A phenylalanine on a strand of the target, a bacterial GIY-YIG nuclease family protein, lay where the CDR2 and CDR3 loops of the starting nanobody converged. All structures and binding effects described here were computed, not measured.

The target sequence was: MKYVYFLQSLTAPNQRYIGMTEDLEARLQTHNAGGSPHTSKYRPWKVVVHFCFHDDQRAIEFERYLKSGSGHAFAKKRLW

The starting binder was: QVQLQESGGGLVQAGGSLRVSCAASGRTSSIAVMAWFRQAPGKEREFLAAMVDRDVMAYGDSVRGRFTISRDYAKNSVDLQLDGLRPEDTAVYYCAAFRTPFFSPFAEDVDYWGQGTQVTVSS

The two are predicted to dock like this:
């Protein structure tokens, strides 16, 4: 099971992050403990929505799309 | 015309489990995604989960890890398994459907609503 997740900062709500993990709770704790340089400045974070994939390759493709220009614009418009 | 019918609601004690089911009828070919929302007393409808694709599900923040969406092909229904229920989970649970091939967590974007099924969790 692979998760693609969407974070929103509780202190700066316009700050958003997209990640992928096999353990969502552990990864969120790492973000909020300052263990990731990409997210440490705007701690704490919440998971707004997450997607569960049984097929790891589909999760990888979805995250790659979301990190492209068109996928990111879609996510900002439709997901948070 | 599309009709959504929820079933499986009821009274359950805290810590218990319940399974709610949604069946669609009518022009079901116009439905691309089915989802579950809930509305607690005095609150707005809240996104819970969506069956985005055969093997892709999406979940909102408040039910992370406790609720599971699935399709039951034998019953031709979209089900929500509610585990670890708490009194604050007391709400009317609504089946929702979208005509587009992707869901929205916003209730104002839902195309079709069911009538709702009451879930009451006692302490």
């Amino acid at each position: 099971m692979k998760y693609v997740y969407f974070l929103q900062s509780l202190t700066a709500p316009n700050q958003r992050y997209i990640g992928m993990t096999e353990d969502l709770e552990a990864r969120l704790q790492t973000h909020n403990a300052g263990g990731s340089p990409h997210t440490s400045k705007y701690r704490p974070w919440k998971v707004v929505v997450h997607f569960c994939f049984h097929d790891d390759q589909r999760a990888i493709e979805f995250e790659r799309y979301l990190k492209s220009g068109s996928g990111h614009a879609f996510a900002k418009k439709r997901l948070w | 015309q599309v009709q959504l019918q929820e079933s499986g609601g009821g009274l359950v004690q805290a810590g218990g489990s319940l399974r709610v089911s949604c069946a669609a009828s009518g022009r079901t070919s116009s439905i691309a995604v089915m989802a579950w929302f809930r509305q607690a007393p005095g609150k707005e409808r809240e996104f819970l989960a969506a069956m985005v694709d055969r093997d892709v599900m999406a979940y909102g923040d408040s039910v992370r890890g406790r609720f599971t969406i699935s399709r039951d092909y034998a019953k031709n229904s979209v089900d929500l398994q509610l585990d670890g229920l708490r009194p604050e989970d007391t709400a009317v649970y609504y089946c929702a459907a979208f005509r587009t091939p992707f869901f929205s967590p916003f209730a104002e974007d839902v195309d079709y609503w069911g009538q709702g099924t009451q879930v009451t969790v006692s302490s």

Residues are numbered sequentially along each chain, not by an antibody scheme. That phenylalanine, target F51, was covered by binder V52, A58 and F103. Binder M57 and Y59 paired their backbones with target C52 and H50, while salt bridges joined binder D53 and D55 to target R58, and binder R64 to target E25. Each mutant was made from, and compared with, the best binder so far, called the template.

Bearing the P105S replacement in CDR3, the binder was predicted to bind more strongly. Proline had only grazed target R78 and L79, at the end of a helix, whereas serine formed hydrogen bonds to the backbone of both. One was a main-chain bond to R78, plausibly enabled by the amide hydrogen that proline lacks. Binder S104 and F106 also settled against target R78 and L79, respectively. This mutant became the template.

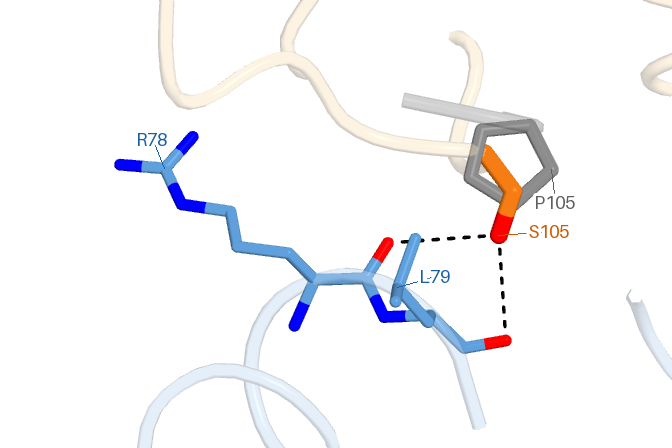
P105S is shown with the old side chain in gray, the new one in orange, and target R78 and L79 in blue. These views use one predicted model apiece and draw its polar contacts as dashes; some don't hold up in repeat predictions, and the text doesn't count them.

With R54E in CDR2, the modelled hold on the target was essentially unchanged. The arginine had no stable partner, and the glutamate merely brushed target H54. Reversing a charge apparently mattered little at this fringe of the interface, and the template was kept.

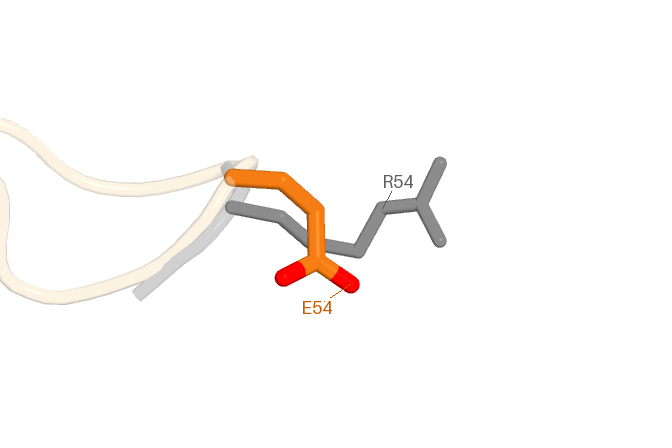
R54E is shown with no target residue near enough to be drawn.

After F106A in CDR3, the binder was expected to bind more loosely. The phenyl ring had rested on target R78, L79 and W80, and alanine was too short to maintain those contacts. The hydrogen bond from binder S105 to target L79 also disappeared, suggesting that the ring helped seat its neighbor. F106 was retained.

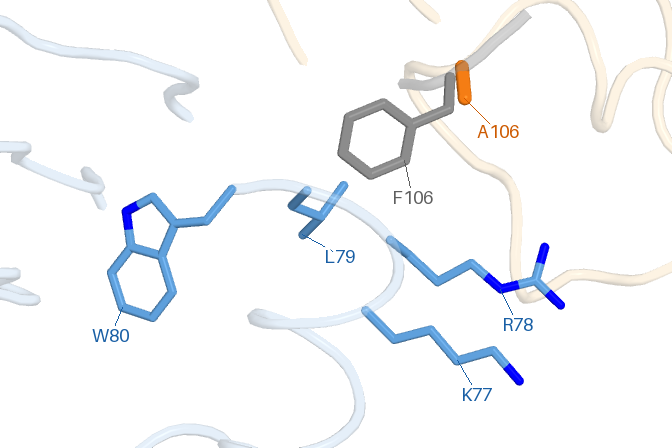
F106A is shown beside target K77, R78, L79 and W80.

The CDR2 mutant D55L showed greatly reduced binding in the prediction. Aspartate had lain against target H54 and shared a backbone hydrogen bond with it. The mutant could not be placed reliably on the target, so its contacts offered no explanation, although a hydrophobic side chain may suit this polar edge poorly. It was discarded.

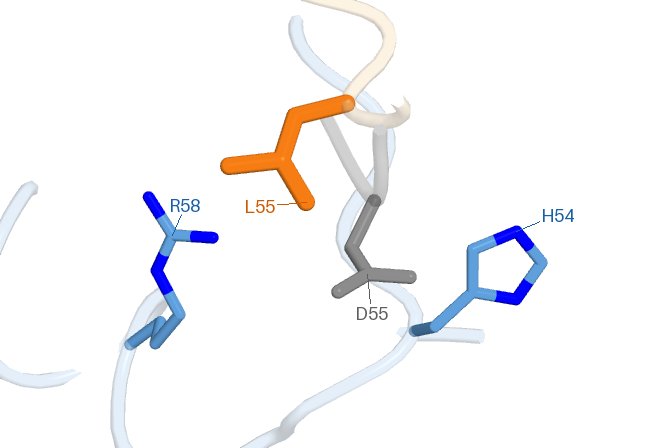
D55L is laid onto the template's pose, near target H54 and R58.

In the model, M57T in CDR2 appeared to leave the binder far worse at binding. Methionine had paired through its backbone with target C52, and with threonine no dependable binding arrangement emerged. Branching close to the main chain, or the loss of a long side chain, may have disturbed that pairing, but this remained conjecture. The template kept M57.

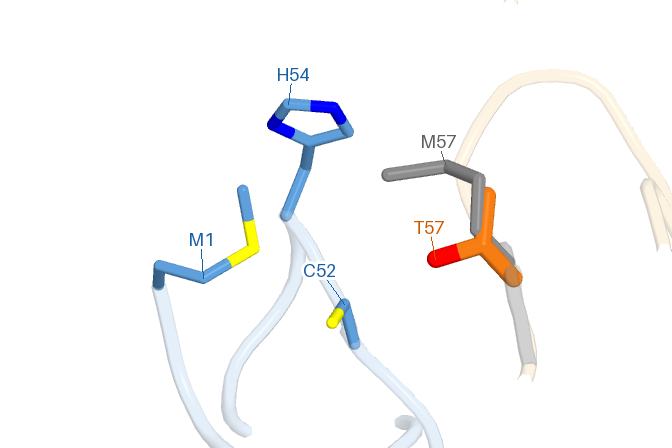
M57T is superimposed on the template's pose, beside target M1, C52 and H54.

Compared with the template, F106T produced looser predicted binding. Like alanine, threonine made no lasting contact where the ring had covered target R78, L79 and W80. Farther away, binder D55 ceased to pack against target H54. The two small residues together implied that position 106 needed a broad side chain, and phenylalanine stayed.

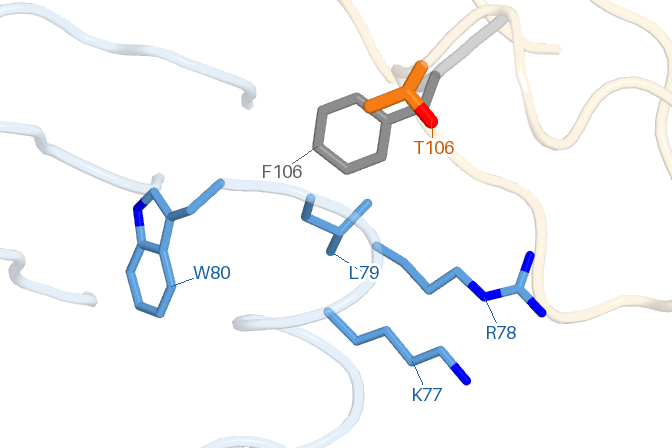
F106T is shown with target K77, R78, L79 and W80.

Carrying both V56M in CDR2 and F103P in CDR3, the binder was computed to bind more strongly. Valine had reached only target F53, while the longer, flexible methionine lay among target F51, F53, R58 and F62. Proline gave up the old ring's packing on target F51 and L79 and only skimmed the surface. Binder T100 gained a hydrogen bond to target R78 and binder F102 reached target F62, though binder D55 lost its packing on target H54. Better filling of the aromatic patch was a plausible cause, but neither replacement was tested alone. Both entered the template.

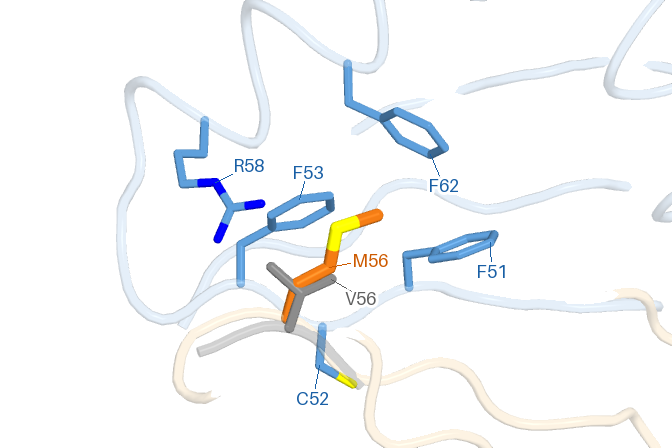
V56M is shown among target F51, C52, F53, R58 and F62.

With S105T, the predicted hold on the target tightened. Threonine kept the main-chain bond to target R78 and a hydrogen bond to the backbone of target L79, and it added packing against target V49 and L79. Its extra methyl group probably supplied useful nonpolar contact while the hydroxyl remained available. A salt bridge between binder D109 and target R78 was lost, but the mutant was carried forward.

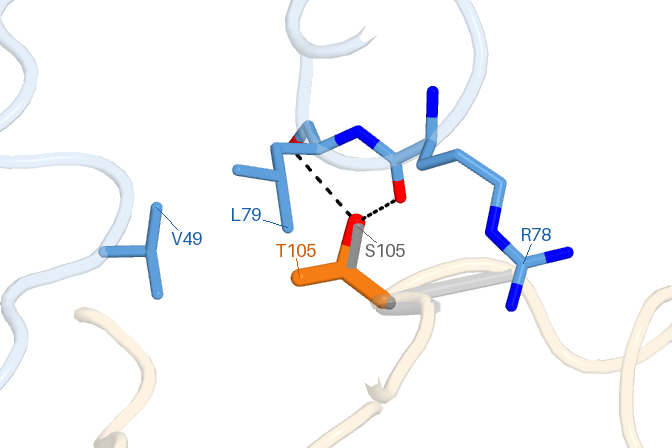
S105T is shown next to target V49, R78 and L79.

After D55H in CDR2 and S104K in CDR3, the binder was expected to bind far more loosely. Histidine preserved the backbone bond to target H54 and packed against it. Lysine still lay along target R78, but lost serine's hydrogen bond to that backbone and brought a positive charge near the arginine. Binder T100 lost its bond to target R78, and binder F102 withdrew from target F51 and F62. New contacts of binder P103 with target F51 and binder D109 with target R78 evidently did not compensate. The loss could not be assigned to either replacement, and neither was kept.

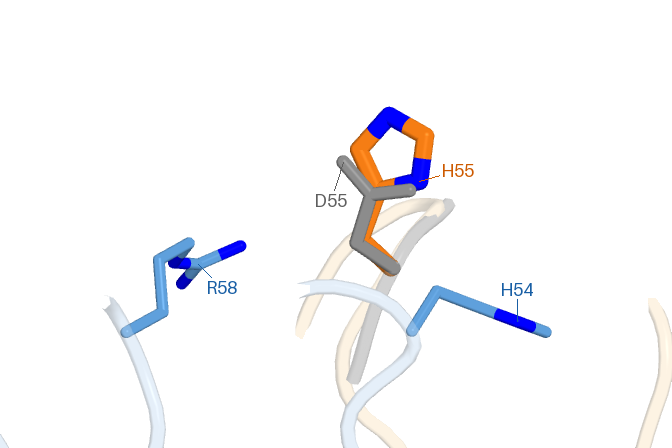
D55H is shown beside target H54 and R58.

The CDR3 mutant F102L showed improved binding in the model. Phenylalanine had touched target F51, F62, F74 and L79, with a hydrogen bond from its backbone to target R78, and leucine retained only F62 and F74. However, binder P103 now rested on target F51, and binder D109 packed against target R78 and recovered its salt bridge. The smaller side chain may have let the whole loop sit better. This mutant became the template.

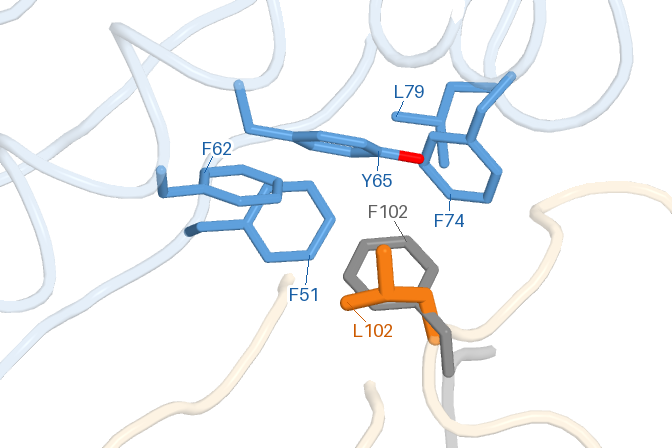
F102L is shown among target F51, F62, Y65, F74 and L79.

As modelled, L102V appeared to leave the binder worse at binding. Valine kept contact with target F74 but not F62, and binder D109 packed less closely on target R78. One carbon shorter than leucine, valine seemed unable to span the two aromatic rings, and it was not adopted.

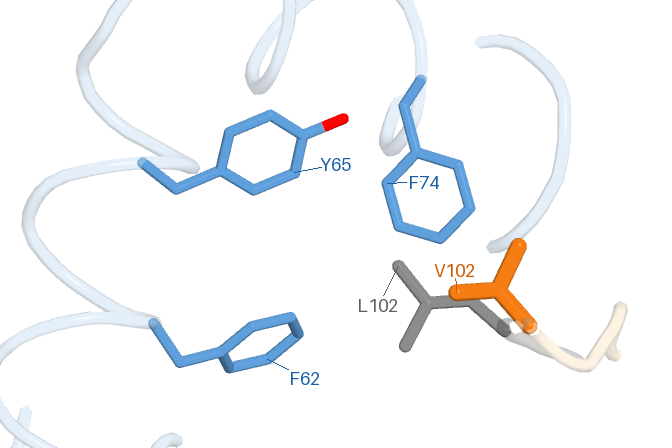
L102V is shown facing target F62, Y65 and F74.

Set against the template, T105I gave roughly equivalent predicted binding. Isoleucine preserved the packing on target V49 and L79 and the main-chain bond to target R78, but had no hydroxyl for threonine's other hydrogen bonds. Those bonds were apparently dispensable, or were offset by the larger nonpolar surface. T105 remained.

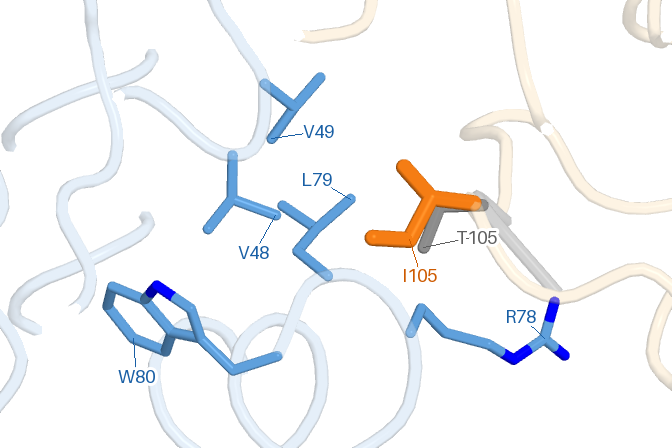
T105I is shown with target V48, V49, R78, L79 and W80.

Bearing D109L in CDR3, the binder was predicted to bind with much the same strength. Leucine forfeited the salt bridge to target R78 but still leaned on that residue, and binder F106 gained contact with target K77. Surface ion pairs often contribute little because water competes for both charges, which may have been the case here. The template was unchanged.

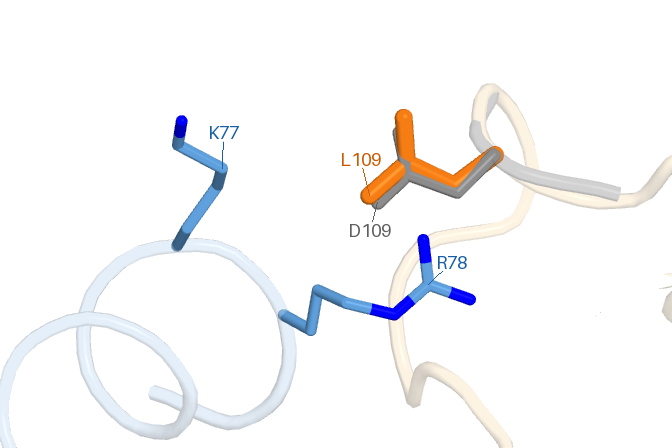
D109L is shown beside target K77 and R78.

With D55E and P103D together, the computed hold on the target loosened sharply. In the template, binder D55 had bonded to the backbone of target H54, and binder P103 had rested on target F51. The mutant yielded no trustworthy complex. A carboxylate beside an aromatic surface would be costly to desolvate, and removing proline could slacken CDR3, but this mutant alone could not separate the two replacements. It was set aside.

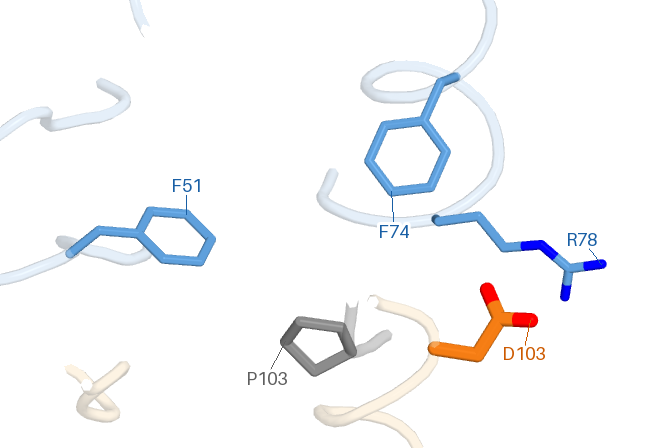
P103D is laid onto the template's pose, near target F51, F74 and R78.

After R54H, the binder was expected to bind about as before. Both the arginine and the histidine made only glancing contact with target H54. As with glutamate earlier, this side chain seemed to take little part in recognition, and the template kept R54.

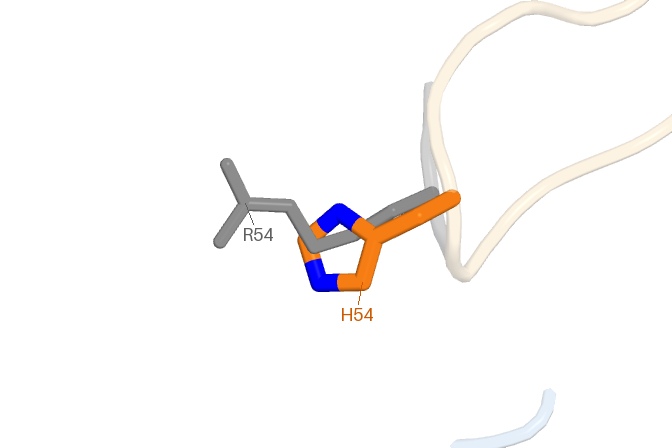
R54H is shown without target residues, none being close enough to draw.

The double mutant with L102F and F106Y showed reduced predicted binding. The restored F102 regained its former contacts, while binder P103 left target F51 and binder D109 lost both its packing and its salt bridge with target R78. Tyrosine at 106 lay on target R78 and W80 and bonded to the W80 backbone, but no longer covered target L79. Since L102F reversed an earlier gain, it could have accounted for the decline, leaving the effect of tyrosine uncertain. Neither was retained.

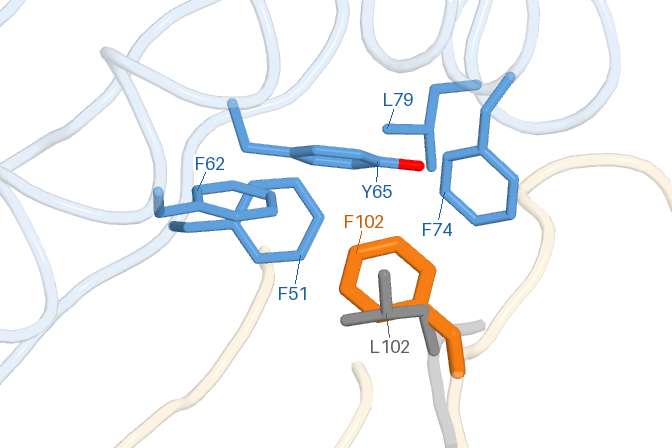
L102F is shown among target F51, F62, Y65, F74 and L79.

In the model, L102I appeared to make the binder worse at binding. Isoleucine, like valine, touched target F74 and missed F62. Because it is an isomer of leucine, the result pointed to shape rather than bulk: leucine branches farther from the backbone, which probably let it reach both rings. L102 stayed.

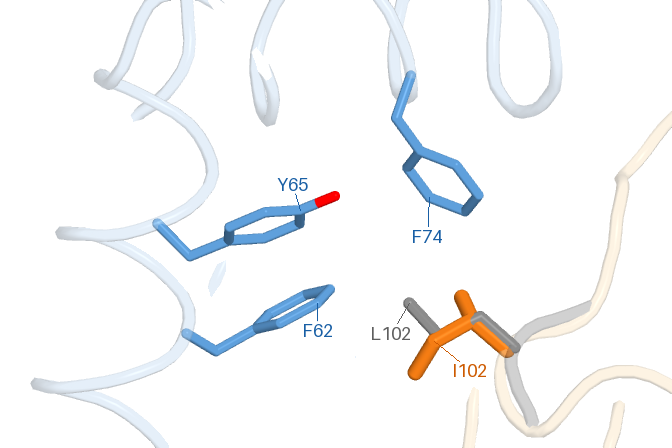
L102I is shown facing target F62, Y65 and F74.

Relative to the template, M57F produced comparable computed binding. Phenylalanine maintained the backbone bond to target C52 and the packing that methionine by then made on target H54, and it also reached target M1. The position thus accepted a large ring, but the extra contact brought no evident benefit, and methionine was kept.

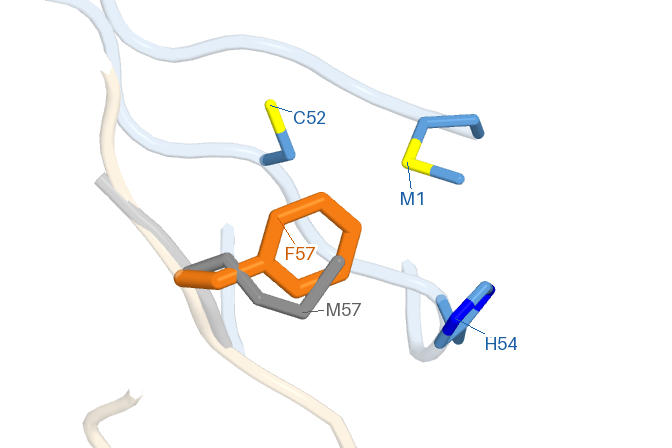
M57F is shown beside target M1, C52 and H54.

Bearing D55E alone, the binder was predicted to bind with about the same strength. Glutamate kept the backbone bond to target H54 and added packing there, perhaps offset by its approach to the like charge of the target's own D55. It was not adopted, but its neutrality implicated P103D, alone or in combination, in the large loss seen when the two were paired.

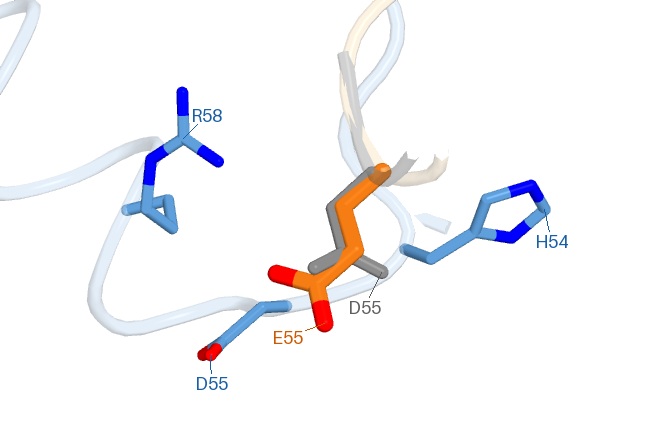
Binder D55E is shown with target H54, D55 and R58.

The best design overall was therefore the template established by F102L. It differed from the starting binder by V56M, F102L, F103P and P105T, and it was predicted to bind far better, through a confidently modelled interface.

Its sequence was: QVQLQESGGGLVQAGGSLRVSCAASGRTSSIAVMAWFRQAPGKEREFLAAMVDRDMMAYGDSVRGRFTISRDYAKNSVDLQLDGLRPEDTAVYYCAAFRTPLPSTFAEDVDYWGQGTQVTVSS

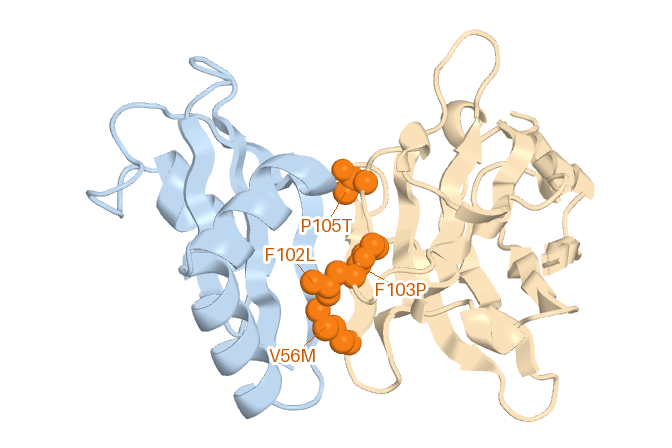
The final complex is shown with the target in pale blue, the binder in pale orange, and the side chains that differ from the start as orange spheres.

The predictions favored a binder that followed the target's strand and adjoining loop backbone to backbone, with binder D55, M57, Y59 and D61 bonded to target H54, C52, H50 and V48, respectively. Salt bridges from binder D53 to target R58 and from binder R64 to target E25 flanked this pairing, though neither was tested by replacement. Over the target's aromatic patch, the preferred combination was a long, flexible methionine at binder position 56, proline at 103, and leucine at 102 spanning target F62 and F74. At the target's C-terminal end, the models favored serine at 104, a large aromatic ring at 106, and threonine or isoleucine at 105, which offered both a backbone bond to target R78 and nonpolar contact with target V49 and L79.

Binder positions 54 and 109 tolerated the replacements tried, position 55 accepted either acidic residue, and position 57 accepted methionine or phenylalanine. The predictions disfavored leucine at 55, threonine at 57, phenylalanine or β-branched residues at 102, and small residues at 106. On the less direct evidence of double mutants, they also argued against aspartate at 103 and against combining histidine at 55 with lysine at 104.